# Designing a minibinder for a Eubacteriales phosphohydrolase

The target is a phosphohydrolase from Eubacteriales, or possibly one domain of it. Its site combines helical surface, bearing hydrophobic and acidic side chains, with neighbouring loops. The binder has 67 residues, with an N-terminal loop ahead of three helices.

Target sequence: MFDANMDRSYVTTYYKRKFNPTRAVERDITIGDVAHALSLICRANGHLRIFFSVGQHSINCALEAKERGLSEKLQLNCLLHDASEAYIGDVITPLKIQLNAYKDYEDVLQDTVLRALGVEPPNQEEAKLIKEIDNSMLYHEFKLLHGELLFKQEPIIHISICQSEVPHQEIEAEFIRLYRELKTY

Starting binder: LLPDRALAPAPAGGESYYAWRREMKRLVRAGRFDEAVEAAASFYSSRNGEFTLSDAEKAELLRRFVP

The two are predicted to dock like this:
Amino acid sequence: MFDANMDRSYVTTYYKRKFNPTRAVERDITIGDVAHALSLICRANGHLRIFFSVGQHSINCALEAKERGLSEKLQLNCLLHDASEAYIGDVITPLKIQLNAYKDYEDVLQDTVLRALGVEPPNQEEAKLIKEIDNSMLYHEFKLLHGELLFKQEPIIHISICQSEVPHQEIEAEFIRLYRELKTY
Amino acid sequence: LLPDRALAPAPAGGESYYAWRREMKRLVRAGRFDEAVEAAASFYSSRNGEFTLSDAEKAELLRRFVP
Repeated sequence: MFDANMDRSYVTTYYKRKFNPTRAVERDITIGDVAHALSLICRANGHLRIFFSVGQHSINCALEAKERGLSEKLQLNCLLHDASEAYIGDVITPLKIQLNAYKDYEDVLQDTVLRALGVEPPNQEEAKLIKEIDNSMLYHEFKLLHGELLFKQEPIIHISICQSEVPHQEIEAEFIRLYRELKTY
Repeated sequence: LLPDRALAPAPAGGESYYAWRREMKRLVRAGRFDEAVEAAASFYSSRNGEFTLSDAEKAELLRRFVP
């Protein structure tokens, strides 16, 4: 019998922070880890025709908010709306809706991430706009990178979506650049 | 049609995709279309090797950056 004494309550992040998903503390959360991880996490469980990261999707959402003339708070919240996935992964929606404990941890973690990064969370009306932008990017990303039309009415969008695989290092760098730009307001 | 393959990594000191995207938007919205086409050809050439745009591809590219 082999007895592994490895403490399984945490993972070590890219920047060497110990992260515990049930006891996350703000000191363990950094923009560097968020941007790095999101640039390498594939959306749609890898079923799009290219590697397309959560980080790239997050940038699309922030750029769309900017093109709509929305506040810098909304642009930043769009950029960070999936930031908890840097720590707990991107679980596909049909499964996630059946995992209430996972959703509860995700919600708490997202709030902790925003606090750690010094970001004011959206109010109810702002959250609706963020969700609408998220759905708009989802639709067009799937249309362009898979071919499936996810809902009846095609949302109007104001950015062009890159159909080429962008190097993950450039996604990581732009994510951080946008955070720094938007955070100063 | 414009290439839909993966972009090669930026050369040392080279422009990122997003820096190039911002410059394209600036040029197109200022009506500096010849400069925008040159910037696109230079970017894709630096990433994927020899690159030329047909007139149709130039028009499509510029339309992507018009509001």

All structures and outcomes here are computed from predictions of the interface, not measured.

## The first helix and the N-terminal loop

Trial 1 swaps the binder's tyrosine 18 to glutamine and arginine 21 to phenylalanine, and the modelled interaction gets much weaker. In the starting design, Tyr18 rests against the target's Ile59, Ile171 and Glu174, while Arg21 hydrogen-bonds to the backbone of target Ser160. The variant has no reliable placement, and either swap could be responsible.

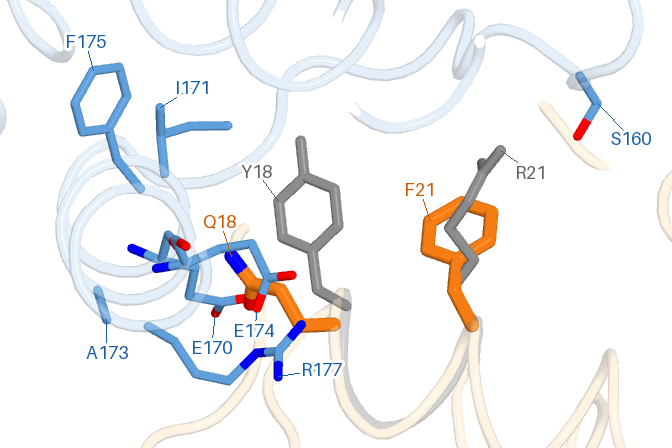
Tyrosine 18 to glutamine and arginine 21 to phenylalanine, overlaid on the earlier pose near Ser160, Ile171 and Glu174, with old side chains gray, new ones orange and target residues blue. Here and below, any dashes link polar atoms that lie close in one sampled model; some don't hold up in repeat predictions, and the text doesn't count them.

Trial 2 changes aspartate 4 to leucine and proline 9 to valine, weakening the modelled interaction. Both loop positions only graze the target before and after, although Leu4 no longer reaches target Arg49 or Gln163. Farther away, binder Arg21 loses its bond to Ser160, which may contribute.

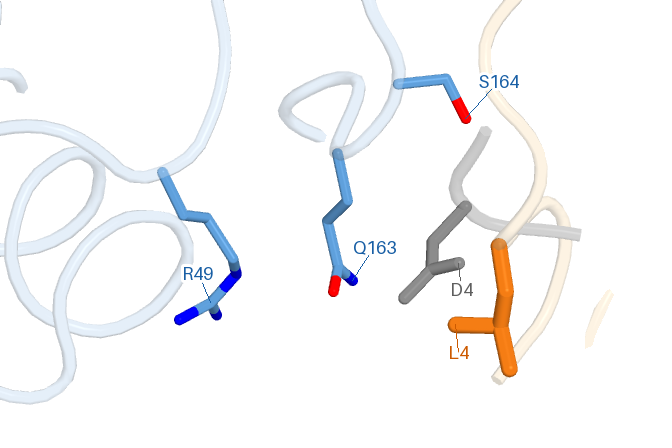
Aspartate 4 to leucine, beside target Arg49, Gln163 and Ser164.

In trial 3, arginine 21 to lysine alone makes the modelled interaction far weaker. No dependable pose remains, even though the positive charge is kept. Arginine's longer reach and flat array of hydrogen-bond donors probably suit the target's Ser160 backbone better.

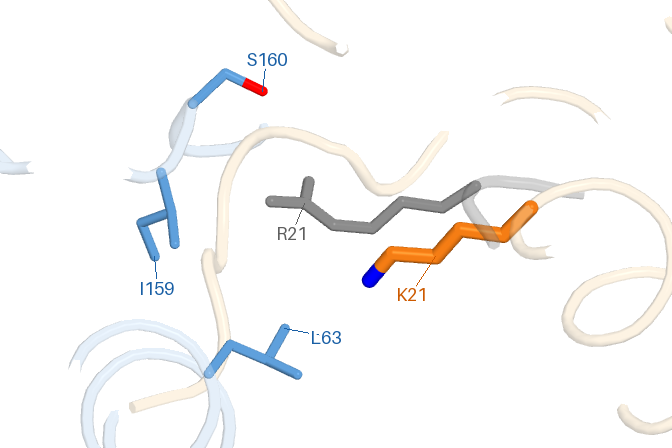
Arginine 21 to lysine, overlaid on the earlier pose near target Leu63, Ile159 and Ser160.

Tyrosine 18 to valine, in trial 4, sharply weakens the modelled interaction. The binder cannot be placed with confidence. Valine is hydrophobic, but likely too short to cover target Ile59 and Ile171 as the ring does.

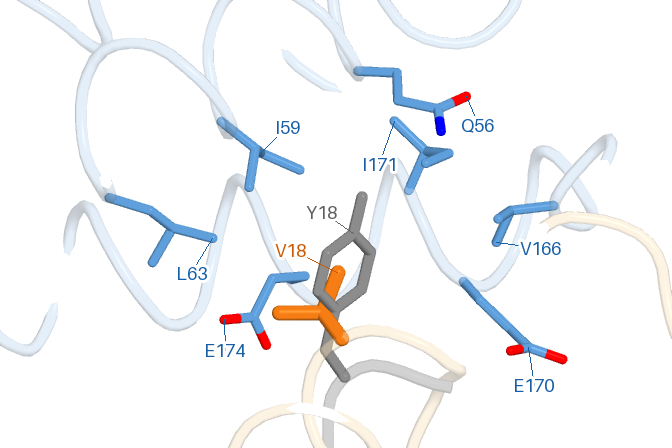
Tyrosine 18 to valine, overlaid on the earlier pose near target Ile59, Ile171 and Glu174.

Trial 5 pairs aspartate 4 to glutamate with alanine 10 to phenylalanine, and the modelled interaction is much weaker. Asp4 only skims the target's loops and Ala10 merely brushes its Glu170, so these contacts do not explain why the pose becomes uncertain.

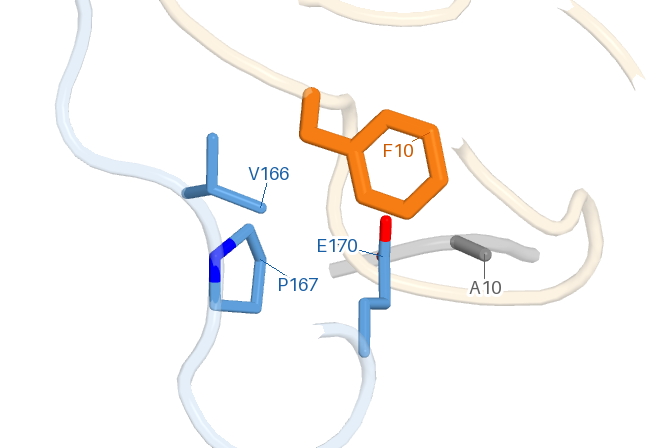
Alanine 10 to phenylalanine, overlaid on the earlier pose near target Val166, Pro167 and Glu170.

With proline 3 to leucine and alanine 41 to isoleucine in trial 6, the modelled interaction gets stronger. Leu3 keeps the backbone hydrogen bond to target Ser164, and position 41, in the second helix, makes no lasting target contact either way. Binder Asp4 gains a backbone bond to Ser164, while Ala6 loses its packing against target Glu165. A small rearrangement of the loop may be helping, but neither swap can be credited alone. Both enter the running best.

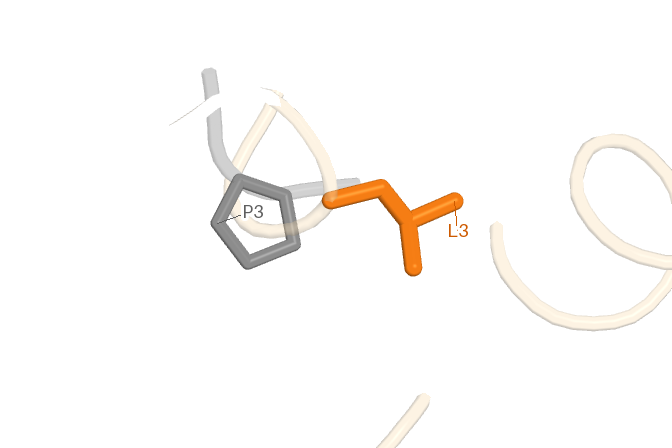
Proline 3 to leucine, with no target residue close enough to draw.

## Position 18 and the target's helical face

Trial 7 combines alanine 8 to leucine with tyrosine 18 to lysine, giving a far weaker modelled interaction. Binder Ala8 only grazes target Pro167, whereas lysine replaces a packed ring with a flexible, charged chain near the target's isoleucines. That makes position 18 the likelier cause of the unsettled pose, though the pair is not separated.

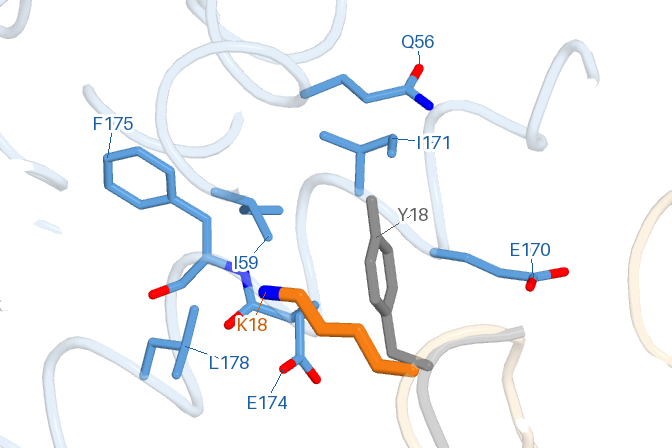
Tyrosine 18 to lysine, overlaid on the earlier pose near target Ile59, Ile171 and Glu174.

The swaps in trial 8 are tyrosine 18 to histidine and arginine 21 to glutamine, and the modelled interaction weakens greatly. No credible pose emerges. Histidine offers the target's isoleucines a smaller, more polar ring, and glutamine may fall short of its Ser160 backbone. Either could account for the loss.

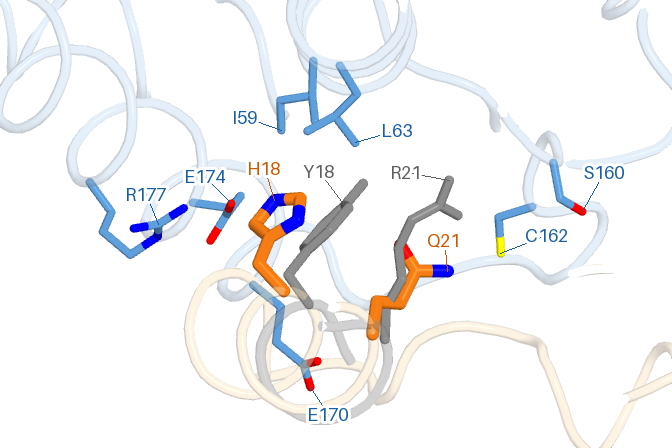
Tyrosine 18 to histidine and arginine 21 to glutamine, overlaid on the earlier pose near target Ile59, Ser160 and Glu174.

Trial 9 tests tyrosine 18 to leucine with serine 42 to alanine, and the modelled interaction is again much weaker. The binder's placement becomes unreliable. Ser42, in the second helix, has no persistent target contact, which suggests, without proving, that leucine's bulk cannot substitute for the flat ring.

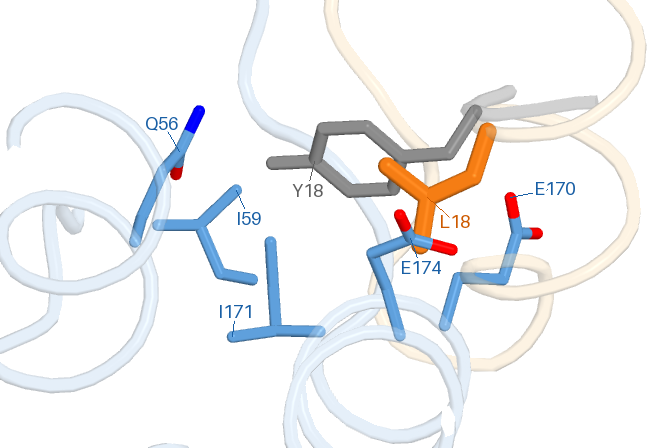
Tyrosine 18 to leucine, overlaid on the earlier pose near target Ile59, Ile171 and Glu174.

## The binder's loop beside Ser164 and Glu165

Aspartate 4 to proline, the only swap in trial 10, strengthens the modelled interaction. Pro4 gives up packing against target Gln163 but keeps the backbone bond to Ser164. Binder Leu3 and Arg5 lose their own bonds to Ser164. Arg5 now hydrogen-bonds to the backbone of target Arg49, lies against Ile50 and pairs backbone to backbone with Glu165. Proline may hold the loop in a suitable shape, a restraint that leucine and glutamate do not offer. Pro4 joins the running best.

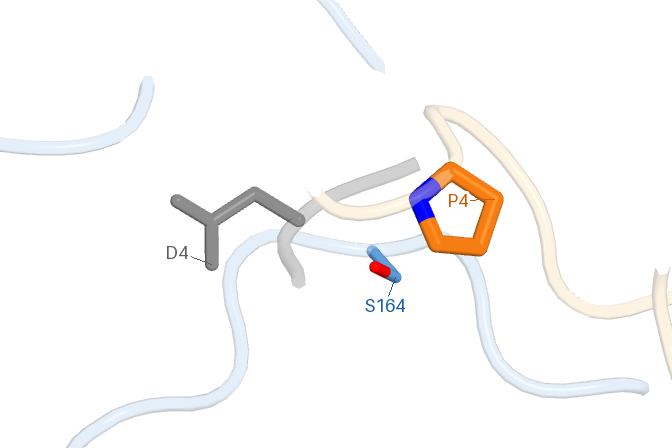
Aspartate 4 to proline beside target Ser164, with the old binder overlaid on the new pose.

In trial 11, arginine 5 to glutamate leaves the modelled interaction about the same. The bond to target Arg49 disappears, but the Ile50 packing and the backbone pairing with Glu165 survive the charge reversal. These retained contacts appear to matter more than the side chain's tip. The running best keeps Arg5.

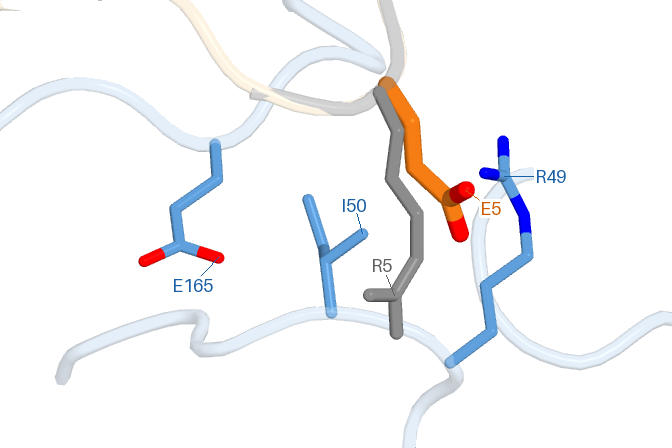
Arginine 5 to glutamate, beside target Arg49, Ile50 and Glu165.

## Packing contacts and salt bridges

Trial 12 swaps tyrosine 18 to phenylalanine and arginine 64 to leucine, and the modelled interaction gets far weaker. Phe18 keeps tyrosine's packing partners and adds target Glu170. Leu64, in the third helix, lies along the target from Ile157 to Ser160 but lacks Arg64's backbone bond to Ser160.

The pose also shifts. Binder Tyr17 and Tyr44 gain hydrogen bonds to the backbones of target Ser160 and Gln163, respectively, while Pro4, Arg5 and Ala6 lose contacts with Ser164 and Glu165. The new contacts apparently do not compensate, but the loss cannot be assigned to the missing hydroxyl or to Leu64 alone.

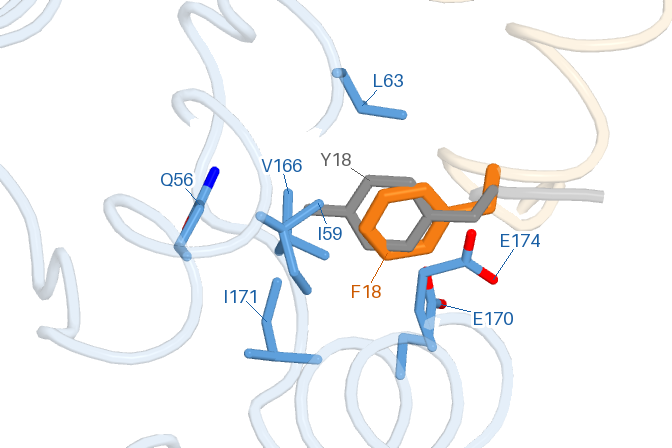
Tyrosine 18 to phenylalanine, beside target Ile59, Glu170, Ile171 and Glu174.

Tyrosine 18 to alanine in trial 13 yields a much weaker modelled interaction. No trustworthy pose is found. As with valine, removing the ring probably leaves target Ile59 and Ile171 uncovered.

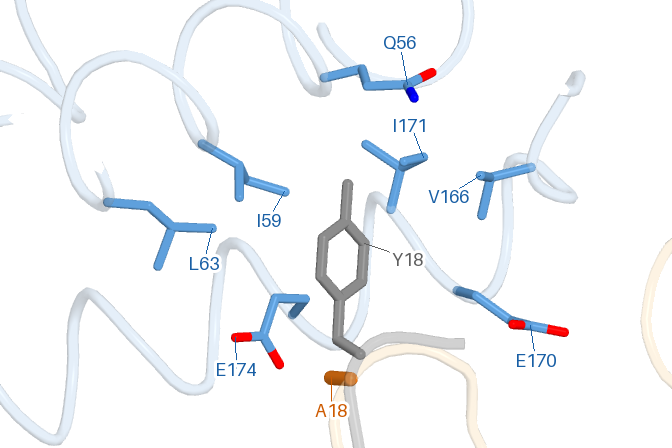
Tyrosine 18 to alanine, overlaid on the earlier pose near target Ile59, Ile171 and Glu174.

Trial 14, alanine 6 to isoleucine, leaves the modelled interaction essentially unchanged. Both residues rest against target Glu165, so the extra bulk seems to find nothing more to engage. Ala6 stays.

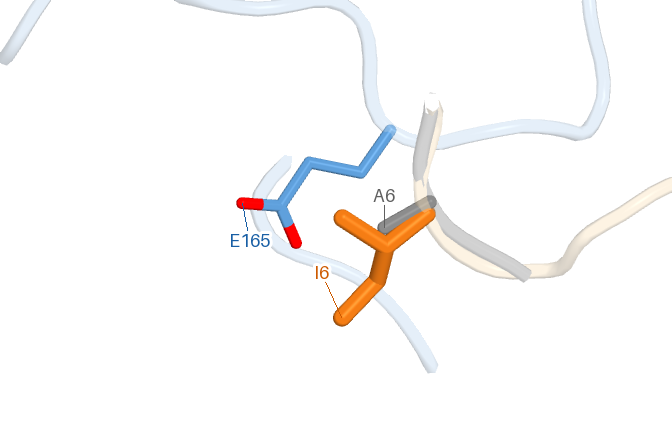
Alanine 6 to isoleucine, beside target Glu165.

With arginine 47 to glycine in trial 15, the modelled interaction weakens severely. Arg47 forms a salt bridge from the second helix to target Glu170, and the variant has no well-defined pose. Glycine removes that charge pair and may also loosen the helix.

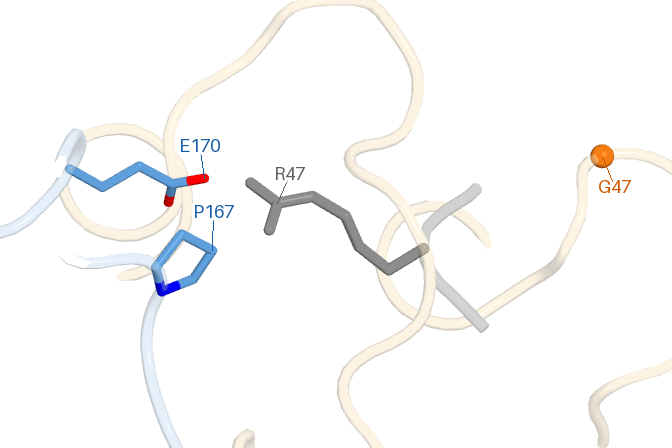
Arginine 47 to glycine, overlaid on the earlier pose near target Pro167 and Glu170.

Trial 16 changes lysine 25 to proline, and the modelled interaction gets weaker. The salt bridge to target Glu67 disappears, as does binder Arg64's backbone bond to Ser160. Proline may also distort the first helix, so the cost need not reflect charge alone.

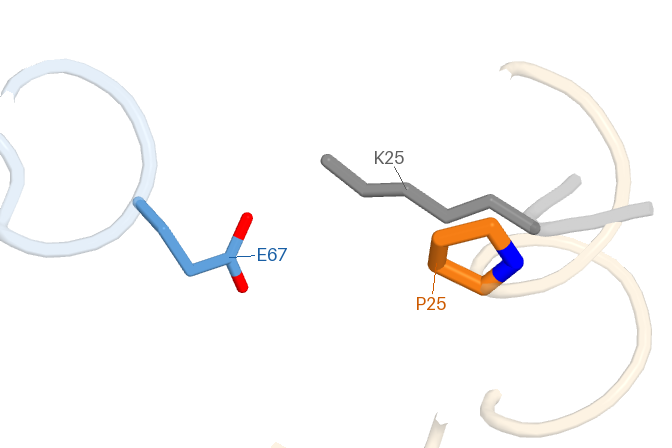
Lysine 25 to proline, beside target Glu67.

## What the target wants from a binder

The overall best design, from trial 10, carries proline 3 to leucine, aspartate 4 to proline and alanine 41 to isoleucine. Its interface is confidently predicted, and its modelled interaction is far stronger than the starting design's.

Final binder: LLLPRALAPAPAGGESYYAWRREMKRLVRAGRFDEAVEAAISFYSSRNGEFTLSDAEKAELLRRFVP

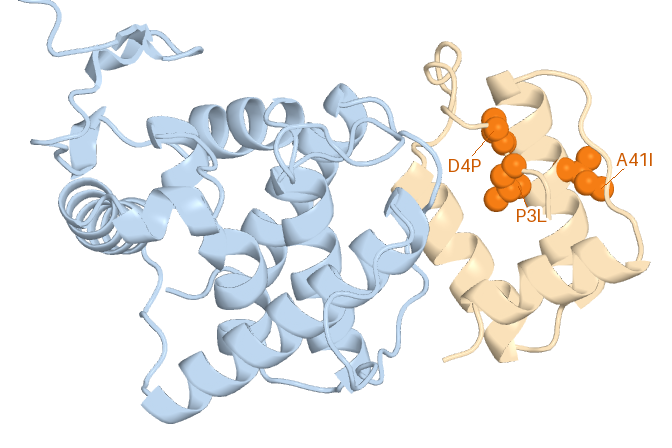
The final complex, with the target pale blue, the binder pale orange and side chains that differ from the start as orange spheres.

The predictions favor tyrosine at binder position 18, against target Ile59, Ile171 and Glu174, and arginine at 21, reaching the Ser160 backbone. They also favor positive side chains facing the target's glutamates: Arg47 at Glu170 and Lys25 at Glu67. Binder Arg22 and Arg29 add salt bridges to Glu174 and Glu67, and Tyr17 packs against target Cys162 and Val166, but these positions are untested.

In the binder's loop, the predictions favor proline at 4 and backbone bonding to target Ser164 and Glu165, while positions 5 and 6 tolerate the swaps tried. They argue against small side chains at 18, lysine at 21, glycine at 47 and proline at 25. Every other replacement of Tyr18 also fares poorly, though always alongside a second swap.